A binder at this site has to cover exposed nonpolar side chains while also accommodating the lysines, arginines and acidic residues scattered among them. The target is a DUF35 domain-containing protein from Candidatus Marsarchaeota, and the binder is a nanobody, numbered sequentially along its chain. All structures and binding outcomes here are computed, not measured.

Target sequence: MDSQFHSQLKTKKSFLEGLKRGEILFSQCEKCSQKYLPPREICKVCGSKSLALKPVDLSHAKVVACTFIQVPPERYSNEEGYGIAVVEFKDNLRLLGRLNTALKDPIKIVGLNVKVVVEKSKPDFWFEL

Starting nanobody: QVQLQESGGGLVQAGGSLRLTCALSERDSSIKWLGWFRQPPGKEREFVASLIPRVGLTHYTDSVKGRFTISRDNAENTLYLQMNSLKTEDTAVYYCAAARLLFGIEPEWYDYWGQGTQVTVSS

Predicted complex (target, then binder):
């Protein structure tokens, strides 16, 4: 467990450093080409530990699923207008994240393009319509 | 730094119920994901249930669907796992965990972990 845990910490560290540069990283297995977002240290398909970290092309981001807060706003902070979305990039890479939008109708939102916002200092990311 | 402390474990007969509690030592708005994991004897830690606090969205591993319920008391800053219709295969050390990124069920992406509480289900 320690060695596998330490390997995942390297990938997590690299992902966070990528966010500090404005990048979202995925991993691709060098043996079978399987892609992972979030990135993995070990390929689930072939077991290889040889995976390359690559930046996601953030310019091609589309909502494929979303949902919104169902509790009354007075029970939450200023951020209670946020939703959650699954966003698809090129090559069918998908990422779950917060969705910030005034429009809260999933039927109207699914299929729309989103801006990926990367906050370098925390670091963090979210999606905006 | 938030600290997590589980309680409510114990010995229970098959078919019985237990409620696990996870107290979070402080509020941390950077926490995006809360979850329960378990480690059965001689096995790796595995996902049980998760909750996204901001929207209340939950997800369960297939073997516990319909029997376990994850929930949160925001006022008490507490996460729960209600376990009903317990089976001997539910025997494990149960851990609560929290993550600052929304990356699903992989334990490697959780940042904070409790010490664990033993659940033993006898036949």
């Amino acid at each position: 467990m320690d060695s596998q845990f330490h390997s995942q910490l390297k990938t997590k560290k690299s992902f966070l450093e990528g966010l500090k540069r404005g990048e979202i990283l995925f991993s691709q297995c060098e043996k079978c080409s399987q892609k992972y977002l979030p990135p993995r240290e070990i390929c689930k398909v072939c077991g290889s530990k040889s995976l390359a970290l690559k930046p996601v092309d953030l310019s091609h981001a589309k909502v494929v699923a979303c949902t919104f807060i169902q509790v009354p706003p007075e029970r939450y902070s200023n951020e209670e207008g946020y939703g959650i979305a699954v966003v698809e990039f090129k090559d069918n890479l998908r990422l779950l994240g917060r969705l910030n939008t005034a429009l809260k109708d999933p039927i109207k939102i699914v299929g729309l393009n989103v801006k990926v916002v990367v906050e370098k200092s925390k670091p963090d990311f979210w999606f905006e319509l | 730094q938030v600290q997590l402390q589980e309680s409510g474990g114990g010995l229970v007969q098959a078919g019985g119920s237990l409620r696990l509690t996870c107290a979070l030592s402080e509020r941390d708005s950077s926490i995006k994901w809360l979850g329960w994991f378990r480690q059965p004897p001689g096995k790796e830690r595995e996902f049980v249930a998760s909750l996204i606090p901001r929207v209340g969205l939950t997800h369960y591993t297939d073997s516990v669907k319909g029997r376990f319920t994850i929930s949160r008391d925001n006022a008490e800053n507490t996460l729960y796992l209600q376990m009903n219709s317990l089976k001997t295969e539910d025997t494990a050390v149960y851990y609560c965990a929290a993550a600052r990124l929304l990356f699903g069920i992989e334990p490697e992406w959780y940042d904070y972990w409790g010490q664990g509480t033993q659940v033993t289900v006898s036949s």

In the starting model, the binder's CDR3 lies against target F15, P38 and L96 and pairs with target K12, R40 and K44. CDR2 covers target I69 and I84, while CDR1 reaches target R98 and D124. This design is the current lead until a variant beats it.

Trial 1 combines F103L, E108I and D111R in CDR3, which appear highly detrimental to predicted binding. In the lead, binder F103 packs against target F15, P38, L95 and F125, binder E108 touches target Q8, and binder D111 forms a salt bridge with target K12. The variant has no reliable pose. Losing the ring or placing arginine near lysine could each be costly, but the effects cannot be separated.

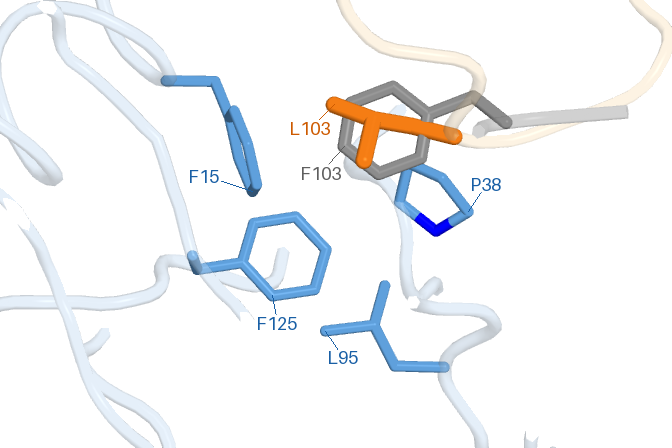
F103L beside target F15, P38, L95 and F125, with the old side chain gray, the new one orange and target residues blue. These views use one predicted model apiece and draw its polar contacts as dashes; the text counts only contacts that most of the models share.

In trial 2, the CDR3 variant Y110D is predicted to be a much weaker binder than the current lead. Binder Y110 only grazes target K12, so its contacts do not explain why the variant fails to settle on the target. The ring may help shape the loop.

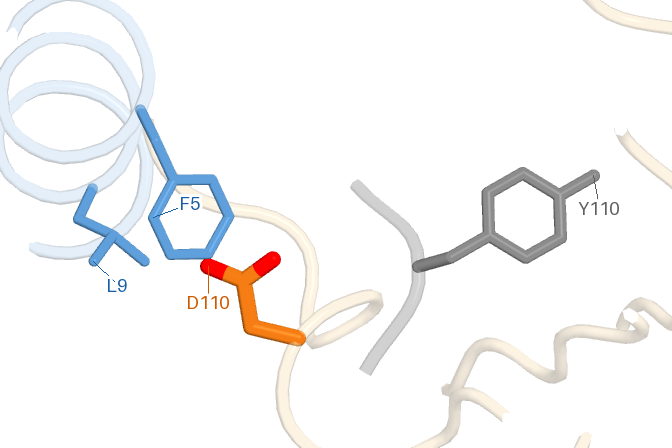
Y110D laid onto the earlier pose, near target F5 and L9.

Trial 3 makes R54K in CDR2 with W109Y and Y110F in CDR3, and together they greatly weaken the modelled interaction. Binder R54 pairs with target E79, binder W109 covers target K12, F15, P38 and P39, and binder Y110 is peripheral. Each swap is conservative, yet no dependable pose emerges, and none can be singled out.

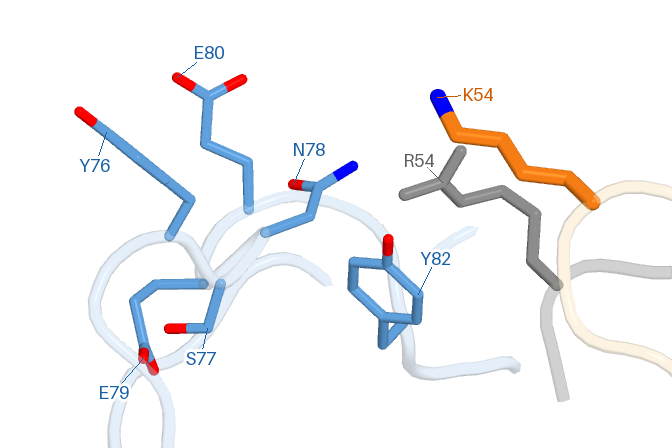
R54K near target Y76, E79 and Y82.

In trial 4, the CDR2 variant P53S is predicted to engage the target less strongly than the current lead. Binder P53 takes part in a backbone hydrogen bond with target Y76, and the serine variant's placement is uncertain. Proline may hold the turn in a useful shape.

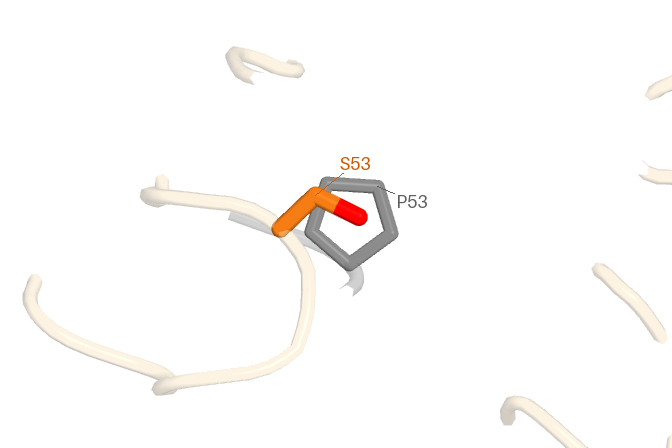
P53S, with no target residue close enough to draw.

After trial 5's swap, S29E in CDR1, predicted binding remains comparable. Neither side chain makes a lasting contact with the target, and the starting design stays the lead.

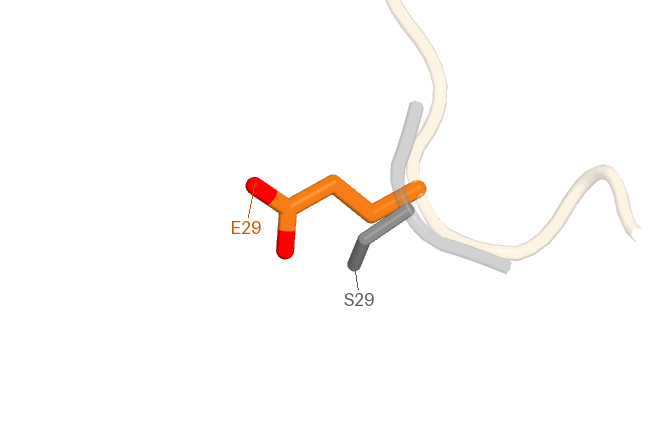
S29E, with no target residue within drawing range.

Trial 6 brings I105D, E108D and W109Y to CDR3, a set that appears beneficial to predicted binding. Binder I105 has no stable partner, whereas D105 forms salt bridges with target R40 and K44. Binder position 108 moves from target Q8 to L9. Binder Y109 covers less than the tryptophan, but keeps target P38 and hydrogen bonds to the backbone of target P39.

The pose also shifts. Binder L102 leaves target L96 for F15, binder I52 picks up target L96, and binder K32 loses its bridge to target D124. An added acid beside a basic patch is a plausible source of the gain, though no swap is tested alone. All three carry forward in the new lead.

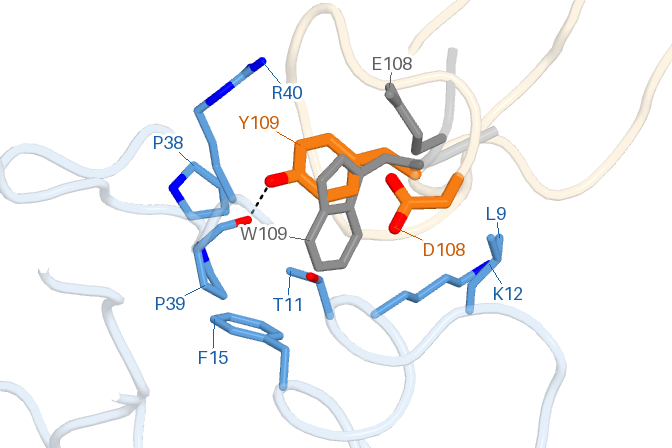
W109Y and E108D among target L9, K12, F15, P38 and P39.

In trial 7, the CDR2 variant V55I is a far weaker binder than the current lead in the prediction. Valine sits against target T67, I69 and I84, and isoleucine trades T67 for Y82. Binder Y109 gains target K12, but binder L101 loses target D124 and binder E106 loses its packing on target R40. The extra carbon may disturb how the whole binder sits.

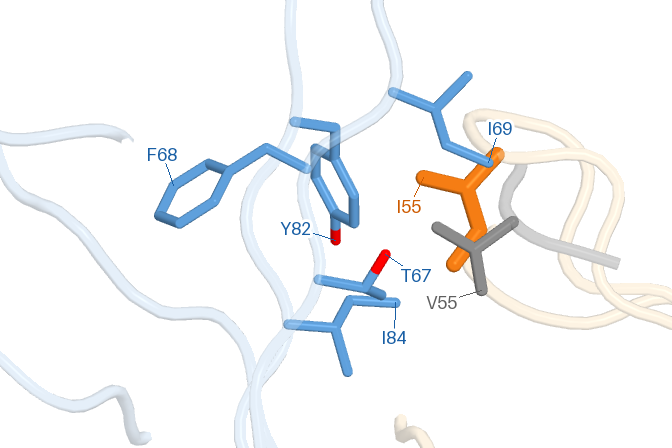
V55I among target T67, I69, Y82 and I84.

The thing to know about trial 8's CDR3 swap, E106F, is that it sharply weakens the computed interaction. Binder E106 lies along target R40 and forms a salt bridge with it, while the phenylalanine variant finds no convincing pose. This basic patch probably needs the carboxylate.

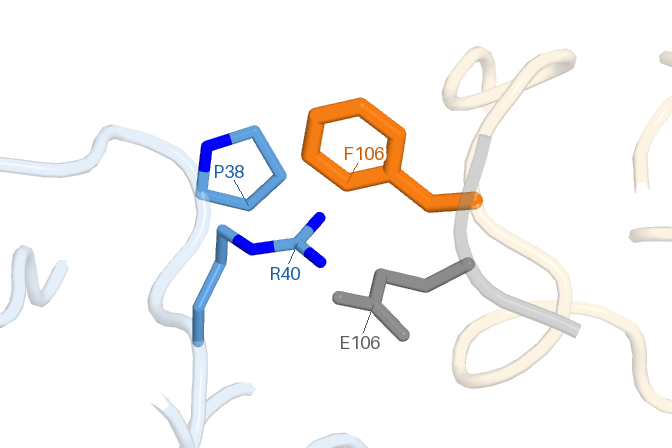
E106F beside target P38 and R40.

Trial 9 joins L57Y in CDR2 to F103L and Y109F in CDR3, and the variant is expected to engage the target far less strongly than the current lead. Binder L57 brushes target T67, and binder F103 now rests on target L96. Y109F removes the hydroxyl available for bonding to the target backbone at P39. With no trustworthy pose, the cause stays open.

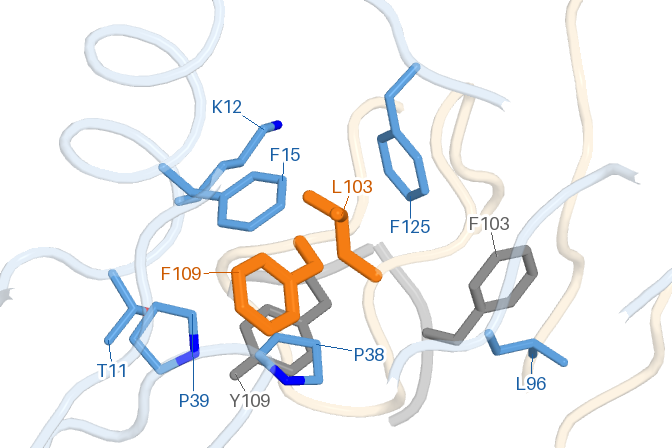
Y109F and F103L with target F15, P38, P39, L96 and F125.

After R54K and V55I in CDR2 and L101I in CDR3, trial 10's predicted binding deteriorates severely. In the lead, binder R54 contacts target E79 and Y82, and binder L101 fits against target F15, D124 and F125. The variant cannot be placed reliably. V55I is costly alone, so this says little about the other swaps.

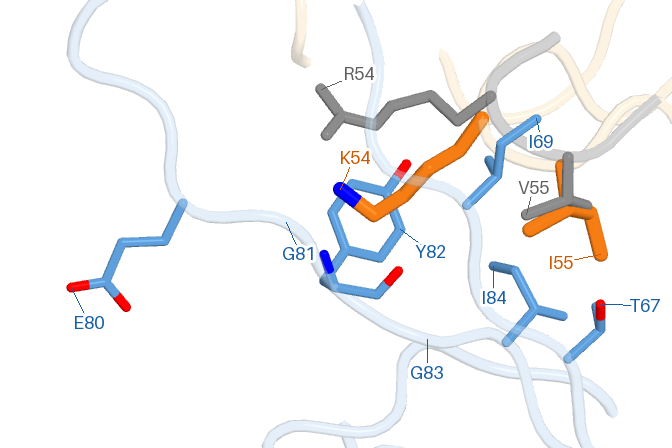
R54K and V55I laid onto the earlier pose, near target T67, I69, Y82 and I84.

Trial 11 combines R54K in CDR2 with L102G and E106H in CDR3, which appear strongly detrimental to modelled binding. Binder K54 loses the bridge to target E79 and hardly reaches target Y82. Glycine at binder 102 gives up leucine's packing on target K12, F15 and P38, and binder H106 touches target P38 instead of pairing with R40. The pose shifts and binder F103 takes over target F15 and P38, apparently without making up the losses.

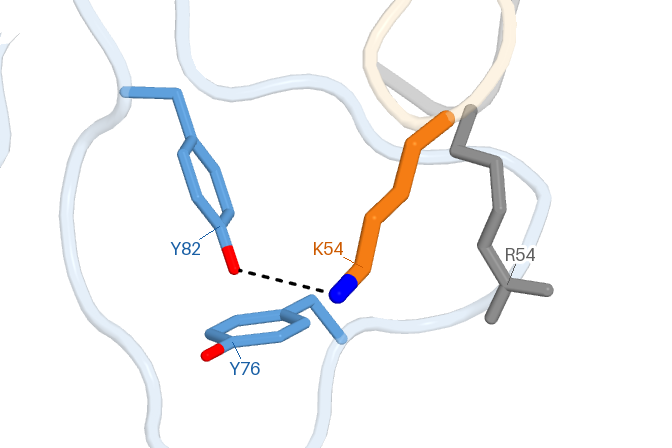
R54K near target Y76 and Y82, with the old binder laid onto the new pose.

Trial 12 repeats S29E, and this time the variant is predicted to be a much weaker binder than the current lead. The position still has no lasting target contact, yet binder D105 loses its bridges to target R40 and K44, and binder I52 loses target L96. Local contacts do not explain these distant changes. A swap tolerated in one background need not be tolerated in another.

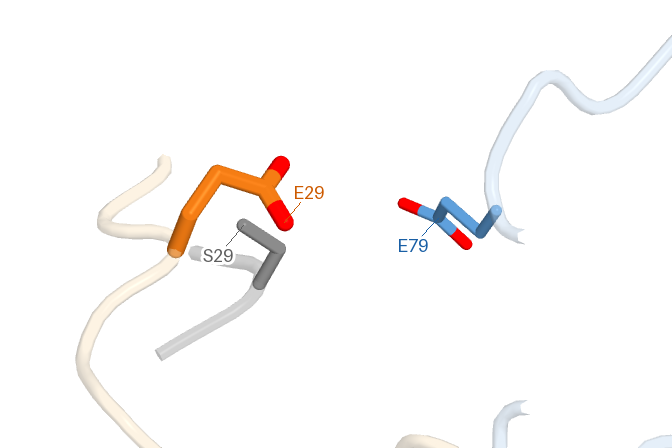
S29E with target E79.

Trial 13 makes D108Y in CDR3, which greatly weakens the predicted interaction. Binder D108 lies against target L9, and the tyrosine variant has no well-defined pose. A bulky ring may not fit so close to this helix.

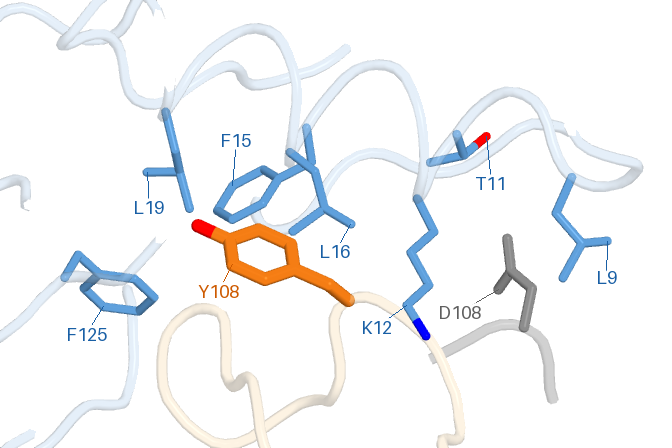
D108Y laid onto the earlier pose, near target L9, T11, K12 and F15.

In trial 14, the CDR3 variant R100T is modelled as engaging the target more strongly than the current lead, and it becomes the new lead. Neither residue holds a target contact, so the reason is unclear. Less positive charge near a basic surface, or a better loop shape, could contribute.

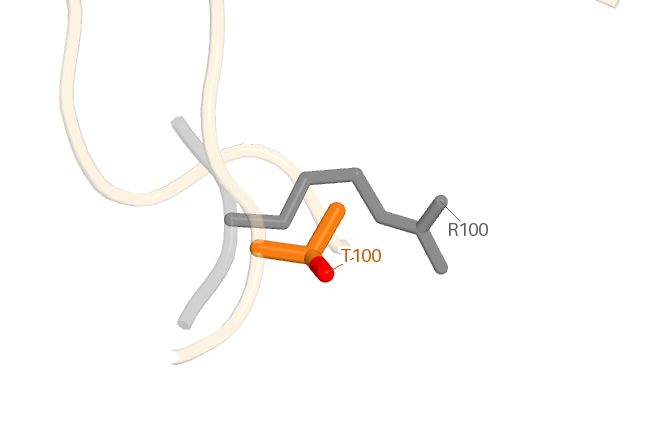
R100T, with no target residue near enough to show.

After trial 15's swap, K32R in CDR1, predicted binding improves. Both side chains lie against target R98 despite the like charge, but arginine also restores the salt bridge to target D124. Its longer reach and broad guanidinium group probably suit this spot. K32R joins the lead.

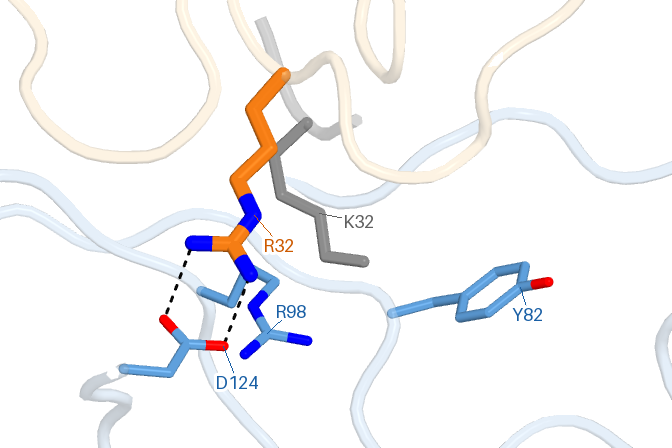
K32R beside target Y82, R98 and D124.

Trial 16's CDR3 swap, L102F, appears very detrimental to predicted binding. Phenylalanine touches target F15 and P38 just as leucine does, but the pose shifts and binder D105 loses its bridge to target R40. The larger ring seems to displace the loop without gaining a partner.

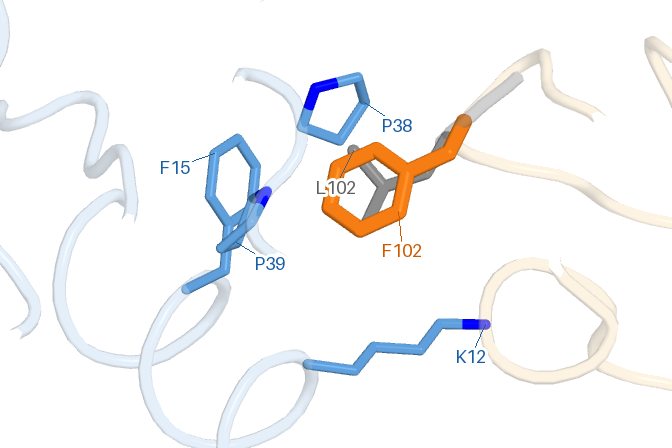
L102F against target K12, F15, P38 and P39.

In trial 17, the variant with S29E in CDR1 and R54I and V55I in CDR2 is predicted to be a far weaker binder than the current lead. The pose shifts, bringing binder E29 onto target P73 and R75 but close to the like-charged target E74. Binder I54 keeps target I69 and Y82 and adds P73, but loses I84 and arginine's hydrogen bond to the Y82 backbone. Binder I55 exchanges target T67, F68 and I84 for I69 alone. S29E and V55I have each been costly before, so R54I's share is unknown.

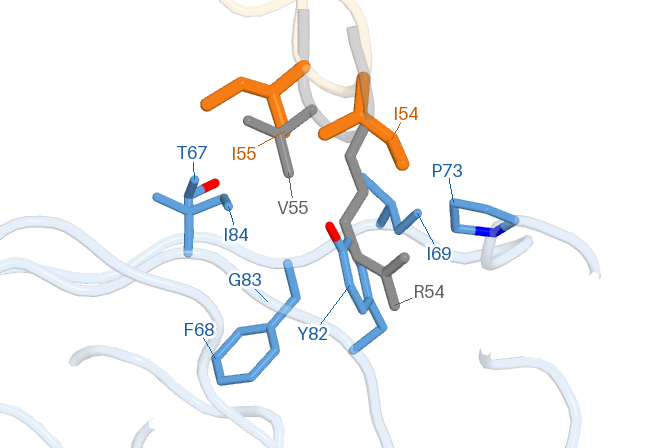
R54I and V55I among target T67, F68, I69, P73, Y82 and I84.

The best design is the lead from trial 15, carrying K32R, R100T, I105D, E108D and W109Y. It is predicted to bind far better than the start, with moderate confidence in the modelled interface.

Final sequence: QVQLQESGGGLVQAGGSLRLTCALSERDSSIRWLGWFRQPPGKEREFVASLIPRVGLTHYTDSVKGRFTISRDNAENTLYLQMNSLKTEDTAVYYCAAATLLFGDEPDYYDYWGQGTQVTVSS

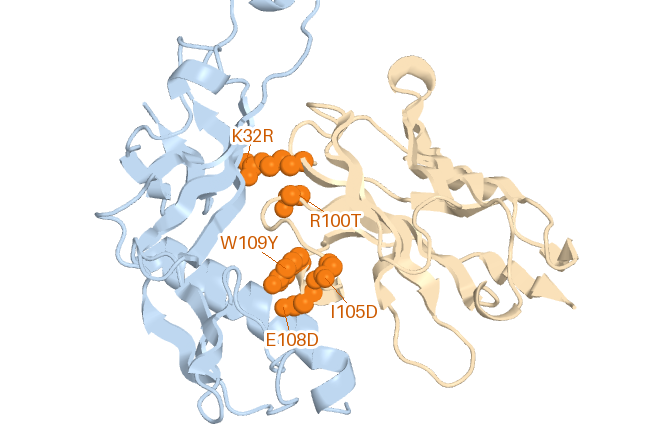
The final complex, with the target pale blue, the binder pale orange and the side chains that differ from the start as orange spheres.

The predictions favor a CDR3 that meets the target's basic residues with acids: binder D105 and E106 at target R40 and K44, and binder D111 at target K12. Small D108 fits against the target's L9 to K12 stretch, and binder Y109 bonds to the target backbone at P38 and P39. The nonpolar patch takes binder L101 and L102 on target F15, with binder W33, I52 and F103 on target L96. Binder V55 and R54 cover the area around target I84, and arginine suits binder position 32, facing target D124. Away from the contacts, threonine is favored over arginine at binder 100.

The predictions disfavor extra bulk at binder 55, 102 and 108, replacing the acid at 106, and the swaps P53S, Y110D and, in the later background, S29E. Support for the particular side chains at binder 54, 101, 103, 105, 109 and 111 is less direct, because they change only in combination.